Target, a SiaC family regulatory phosphoprotein domain-containing protein from Pseudomonadota: MLLNIAATDRTPEIILSSQPAKLSIKGESYPEDVSAFYGQVIQAVNSLVESPAGELTVEIQLIYINSSSIKAIFRIFEGFDEYRKKGQNVSIQWLADEDDDIMQELGEDFIDRFPNLTIKTLST

Starting nanobody: EVQLVESGGGLVQPGGSLRLSCAASGFPVRYLELSWVRQAPGKGLEWVATISPKGDTIDYVDSVKGRFTISRDNAKKSLYLQMNSLRAEDTAVYYCAAADEERDPRNGDFDYRGQGTLVTVSS

A model of the two together, with the target as the first chain:
């Protein structure tokens, strides 16, 4: 277990393991200090890139997210792209409520930005 | 990488009008606050106007209120500044800028800025 961060009212649950390589980000994201919260996640993903542990599976299930957190998630996805470049498979599920047009559109923005990543949008 | 590219500058007589455009690429700027800032010859940066991501909150520096109109088109990833009743003191290089909620463009704090477009107001 590389990271196990419990959700709060302002921050999502973050669970990252290396055996198997899995990342889960679930909840709401508007931290008081984006760098303090997401810096540890970005560093943990960078560590996984430096010592690859096989196929990485990712689940993203956000109910609300502010723009500074969107920027942090983009940086995390850059890490997934680097992991893929190291010859590893990356499988990403973007989970959004069927009626949440905002989260569905955000998922499509990530697909457009990272065309080489396997990102599936799934309704919940 | 984010790119912001301004256009529409030129030479105009006092009392005239210009419309500036800014094209954004490389990041979904629809989630960011967008601003126009300007730099007159020999001066520092001056904040001109800001528009919220949804376009529902707009603010201007007092010297341009009633003359300038900021707008955005998120589908086209574009920002605009309609400048009417131009004055010699509006002469400057105009920059498009983008920022998240942790920054205050009114104090010159933004994540991204373009290379600028020159507006000259002279007889």
């Amino acid at each position: 277990m590389l990271l196990n961060i419990a959700a709060t009212d302002r921050t999502p649950e973050i669970i990252l393991s290396s055996q198997p390589a899995k990342l889960s980000i679930k909840g709401e994201s508007y931290p008081e200090d984006v760098s303090a919260f997401y810096g540890q996640v970005i560093q943990a993903v960078n560590s996984l890139v430096e010592s690859p542990a096989g196929e990485l599976t990712v689940e993203i299930q956000l109910i609300y997210i502010n723009s500074s957190s969107i920027k942090a998630i983009f940086r995390i996805f850059e890490g997934f792209d680097e992991y893929r470049k190291k010859g590893q498979n990356v499988s990403i599920q973007w989970l959004a409520d069927e009626d949440d047009d905002i989260m569905q559109e955000l998922g499509e923005d990530f697909i457009d930005r990272f065309p080489n990543l396997t990102i599936k949008t799934l309704s919940t | 990488e984010v790119q912001l590219v301004e256009s529409g500058g030129g030479l105009v007589q006092p009392g005239g009008s210009l419309r500036l455009s800014c094209a954004a690429s490389g990041f979904p700027v629809r989630y960011l606050e967008l601003s126009w800032v300007r730099q007159a010859p020999g001066k520092g940066l001056e904040w001109v106007a800001t528009i919220s991501p949804k376009g529902d909150t707009i603010d201007y520096v007092d010297s341009v209120k009633g003359r300038f109109t900021i707008s955005r088109d998120n589908a086209k990833k574009s920002l605009y500044l309609q400048m009417n009743s131009l004055r010699a003191e509006d002469t400057a290089v105009y920059y498009c800028a983008a920022a998240d909620e942790e920054r205050d463009p009114r104090n010159g704090d933004f994540d991204y800025r373009g290379q600028g477009t020159l507006v000259t107001v002279s007889s």

All structures and effects on binding described here are a computational model's best guesses, and none was measured.

## Round 1: P28R/E101Q

In the starting nanobody, the first reference, Pro28 in CDR1 lay against the target's Phe74 and Asp109, while Glu101 in CDR3 hydrogen-bonded to the target's Asn66, Ser67 and Ser68. Replacing both was predicted to diminish binding sharply. The variant could not be placed reliably, and either replacement could have been responsible.

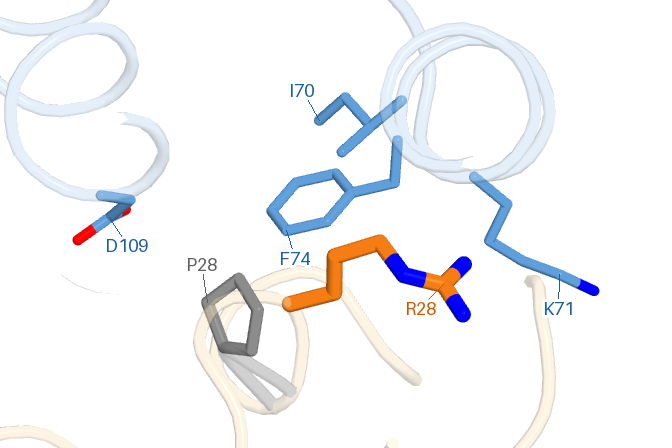
P28R laid onto the earlier pose, with the old side chain gray, the new one orange, and target Ile70, Lys71, Phe74 and Asp109 blue. Each close-up shows one of several predicted models, with close polar atoms joined by dashes; some don't hold up in repeat predictions, and the text doesn't count them.

## Round 2: E101T

This round changed only the binder's Glu101, the partner of target Asn66, Ser67 and Ser68. The design ranked lower than the reference. No dependable binding mode emerged, perhaps because threonine lacks glutamate's reach and charge.

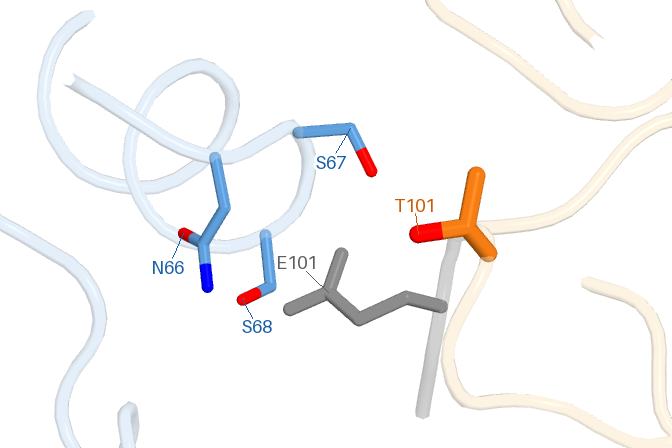
E101T laid onto the earlier pose, beside target Asn66, Ser67 and Ser68.

## Round 3: E101G/D111A

The hydrogen-bonding Glu101 was replaced along with another CDR3 residue, Asp111, which formed a salt bridge with target Lys71. A large predicted loss followed. The binder had no settled position, plausibly because glycine and alanine offer no polar side chains to those partners.

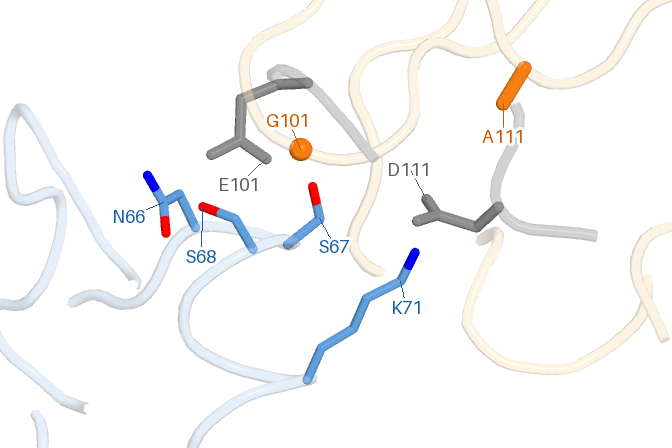
E101G/D111A with target Asn66, Ser67, Ser68 and Lys71.

## Round 4: F27L/R30K

In CDR1, Phe27 rested on target Lys71 and Phe74, and Arg30 formed salt bridges with target Glu105 and Asp109. Predicted binding was essentially unchanged, and the reference stayed. Leu27 only grazed target Arg113, while Lys30 kept the bridges and pressed against Asp109. Either positive side chain seemed to suit this acidic patch.

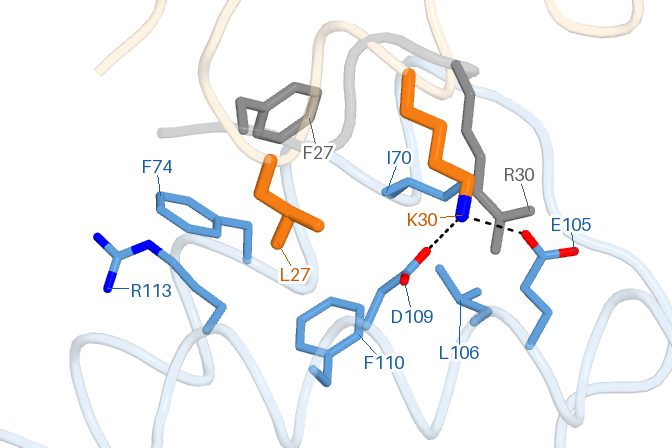
F27L/R30K with target Ile70, Phe74, Glu105, Leu106, Asp109, Phe110 and Arg113.

## Round 5: F27V

Valine replaced the binder's Phe27, whose ring touched target Lys71 and Phe74. Predicted binding was reduced. The modelled placement became uncertain; valine, shorter than either phenylalanine or leucine, may have reached the target's helices poorly.

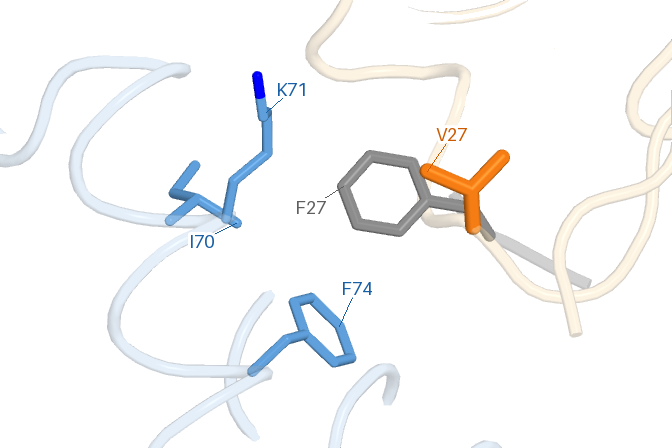
F27V near target Ile70, Lys71 and Phe74.

## Round 6: D100N

Asp100 in CDR3 sat against target Ser67, Ser68 and Lys71, forming a salt bridge with the lysine. With asparagine there, the design ranked far lower and had no reliable pose. Since the side chains are similar in size, the missing negative charge was the likely cause.

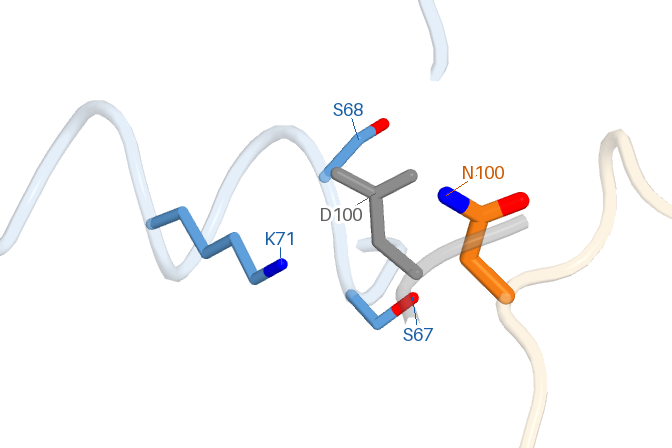
D100N with target Ser67, Ser68 and Lys71.

## Round 7: R103G/G108L

In CDR3, Arg103 lay near the similarly charged target Lys71, and Gly108 had no lasting contact with the target. The pair of replacements brought a large predicted loss. No clear complex was obtained, and the old contacts did not explain why. Adding one glycine and removing another may have reshaped the loop.

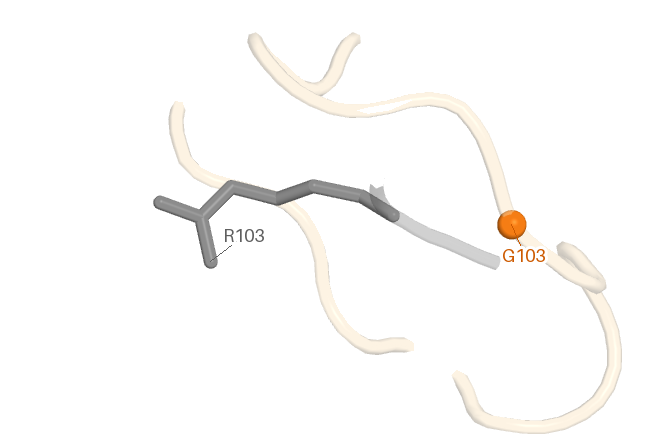
R103G laid onto the earlier pose, with no target residue close enough to draw.

## Round 8: F27H/P28A

The binder's Phe27 and Pro28 both touched target Phe74, and also met target Lys71 and Asp109, respectively. Predicted binding was greatly reduced. The variant could not be positioned with confidence. A more polar ring or the loss of proline's rigidity might have been to blame.

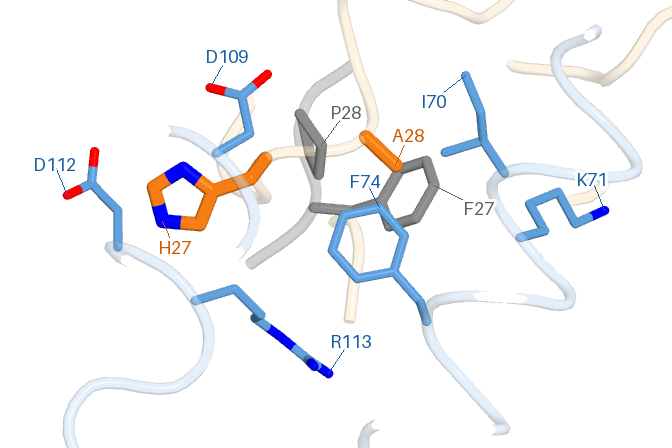
F27H/P28A with target Ile70, Lys71, Phe74, Asp109, Asp112 and Arg113.

## Round 9: Y31W/E102L

Tyr31 in CDR1 contacted target Ile70, Leu106 and Asp109, hydrogen-bonding to the last, while Glu102 in CDR3 leaned on target Ser68. Together the replacements were predicted to boost binding, and this design became the reference.

Trp31 kept the hydrogen bond and the contacts with Ile70 and Leu106, and extended to target Ile102 and Glu105. The binder's Leu102 still met Ser68. The larger indole probably covered the hydrophobic patch better, though this round did not separate the two replacements.

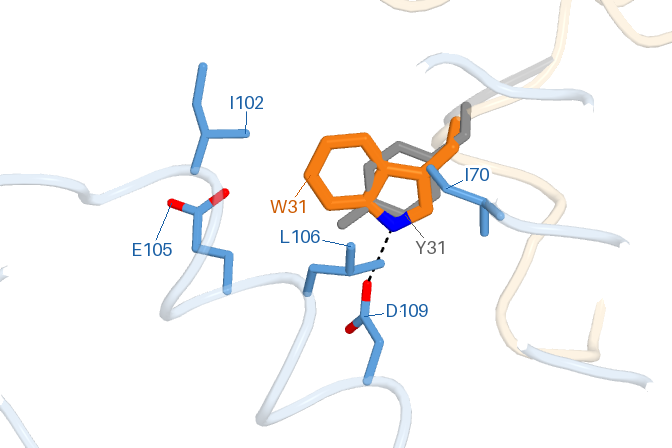
Y31W among target Ile70, Ile102, Glu105, Leu106 and Asp109.

## Round 10: A99G

Ala99 in CDR3 made no consistent contact with the target. The glycine variant ranked higher and was carried forward as the reference. Gly99 had no regular partner either, but the binder's Pro28 took over from Phe27 against target Asp109. The benefit was presumably indirect, perhaps from a freer backbone beside Asp100 and Glu101 in the same loop.

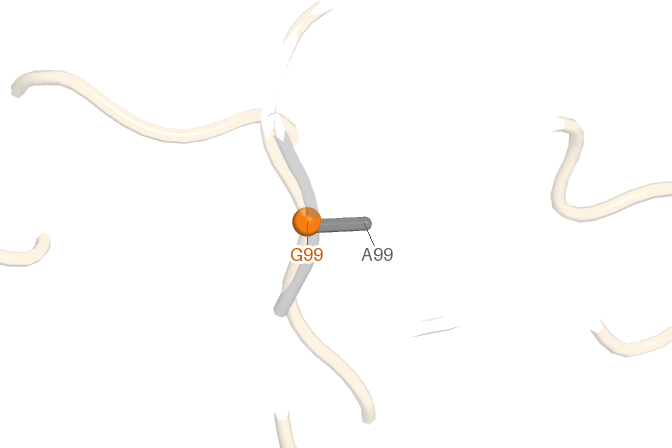
A99G, with no target residue near enough to show.

## Round 11: G26W/R30D

The backbone of Gly26 in CDR1 hydrogen-bonded to target Arg113, and Arg30 paired with target Glu105 and Asp109. These replacements were predicted to diminish binding greatly, and they left the pose unresolved. Aspartate would probably be repelled by the acidic patch, although the bulky tryptophan could also have interfered.

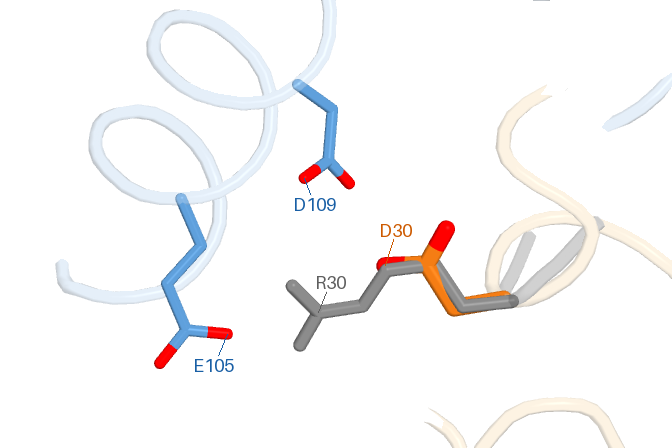
R30D laid onto the earlier pose, beside target Glu105 and Asp109.

## Round 12: E101D

The binder's Glu101, hydrogen-bonded to target Asn66 and Ser68 and to the backbone of Ser67 and Ser68, was shortened by one carbon. The result was a large predicted loss. Asp101 made no stable contact and the binder shifted: its Pro28 left target Phe74 and Asp109, its Asp100 stopped packing against Lys71, and its Phe27 settled on Asp109, Phe110 and Arg113. Charge without reach was apparently insufficient.

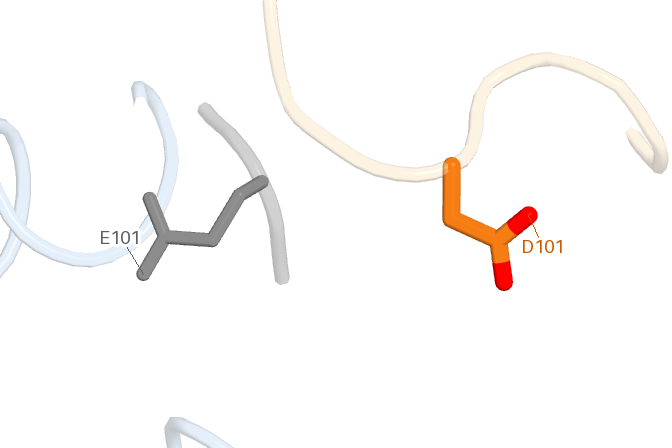
E101D with the old binder laid onto the new pose and no target residue close enough to draw.

## Round 13: E101G/D111A

This pair was tried again on the current reference, removing the side chains that bonded to target Asn66 through Ser68 and bridged to target Lys71. It again ranked far lower, with no trustworthy pose. The replacements adopted since round 3 evidently could not compensate.

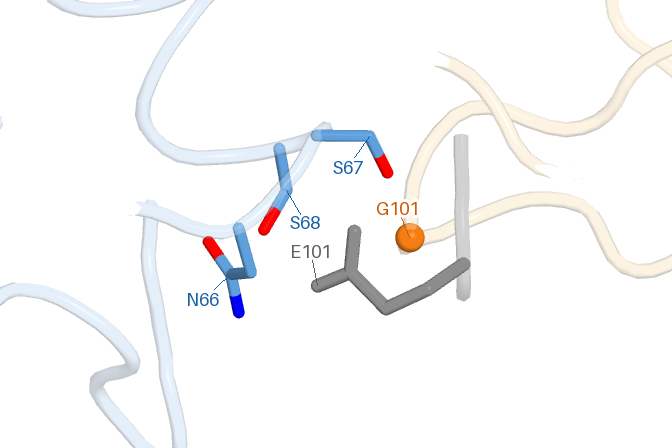
E101G with target Asn66, Ser67 and Ser68.

## Round 14: E101G/D111E

Here the binder's Glu101 lost its hydrogen-bonding side chain while Asp111, the partner of target Lys71, became a longer acid. Predicted binding was sharply reduced, and the placement was again uncertain. Losing Glu101 seemed the likelier cause, although D111E was never tested alone.

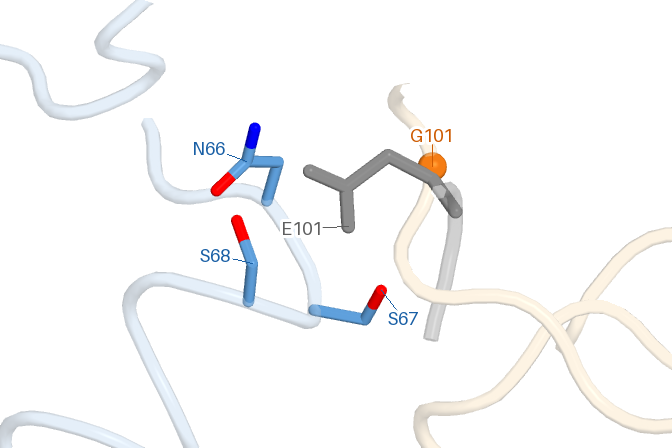
E101G beside target Asn66, Ser67 and Ser68.

## Round 15: L102N/R103H

In CDR3, Leu102 touched target Ser68, and Arg103 held its positive charge near target Lys71. The replacements gave a predicted gain and a new reference.

Asn102 only brushed target Val34 and Ser68, as His103 did Lys71. Elsewhere, the binder's Phe27 gained target Leu106, Asp109 and Phe110, its Pro28 left Phe74 and Asp109, and its Arg30 lost the bridge to Asp109. Reduced repulsion from Lys71 may have helped, but neither replacement was isolated.

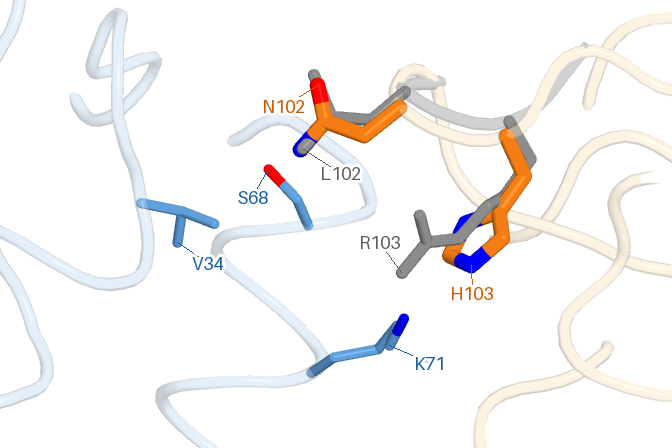
L102N/R103H with target Val34, Ser68 and Lys71.

## Round 16: E101S

Serine replaced the binder's Glu101, still bonded to target Asn66, Ser67 and Ser68. The variant ranked far lower than the reference. Ser101 hydrogen-bonded to the same residues but no longer packed against Ser68. In CDR1, Phe27 lost target Leu106 and Trp31 lost a backbone hydrogen bond to target Ser67, although Arg30 regained target Asp109. A short, neutral side chain apparently could not stand in for glutamate even when hydrogen bonds formed.

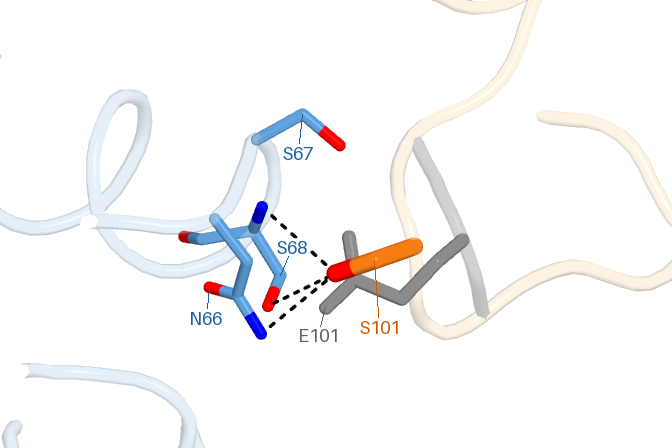
E101S with target Asn66, Ser67 and Ser68.

## Round 17: W31Y

The binder's Trp31, which covered target Ile70, Ile102, Glu105, Leu106 and Asp109, was returned to tyrosine. This produced a large predicted loss. Tyr31 kept the hydrogen bonds to target Ser67 and Asp109 but missed Ile102 and Glu105, and neighbouring Phe27 and Pro28 moved back toward their starting contacts. This single replacement showed that tryptophan mattered in this design, probably through its broader ring.

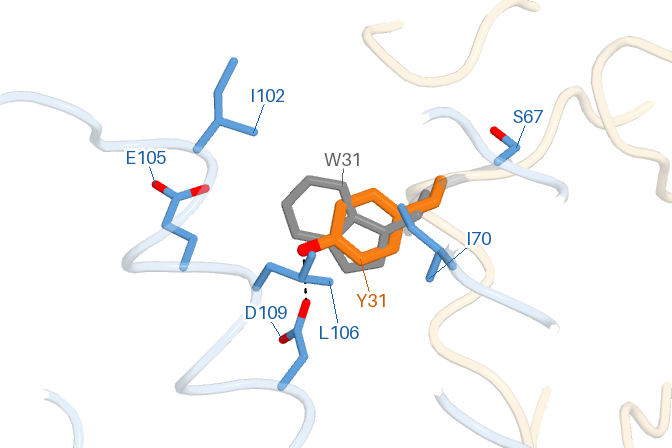
W31Y with target Ser67, Ile70, Ile102, Glu105, Leu106 and Asp109.

## The best design

The round 15 design was the best overall, carrying Y31W/A99G/E102N/R103H relative to the start. It ranked far higher than the starting nanobody, and its interface was predicted with moderate confidence.

Final sequence: EVQLVESGGGLVQPGGSLRLSCAASGFPVRWLELSWVRQAPGKGLEWVATISPKGDTIDYVDSVKGRFTISRDNAKKSLYLQMNSLRAEDTAVYYCAAGDENHDPRNGDFDYRGQGTLVTVSS

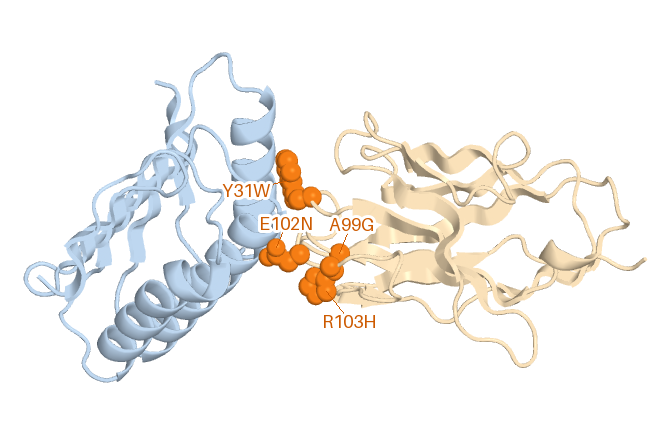
The whole final complex, with the target pale blue, the binder pale orange and side chains that differ from the start as orange spheres.

## What the predictions favored

In CDR3, the predictions favored well-placed acids: Asp100 and Asp111 against target Lys71, and the full reach of Glu101 toward target Asn66, Ser67 and Ser68. The case for Asp111 was weaker, since it was never replaced alone. Around these, they preferred glycine at binder position 99 and, as a pair, asparagine and histidine at 102 and 103.

In CDR1, they favored large hydrophobic side chains on the target's helices, with Trp31 over Ile70, Ile102 and Leu106, and Phe27 over the surface around Phe74 and Phe110. A positive residue at binder position 30 appeared to suit target Glu105, and lysine there was tolerated together with leucine at 27.

The binder changes to avoid, by these predictions, were shortening Glu101, neutralizing Asp100, and shrinking Trp31 to tyrosine or Phe27 to valine. An acid at position 30 also looked unfavorable, though it was tried only as part of a pair.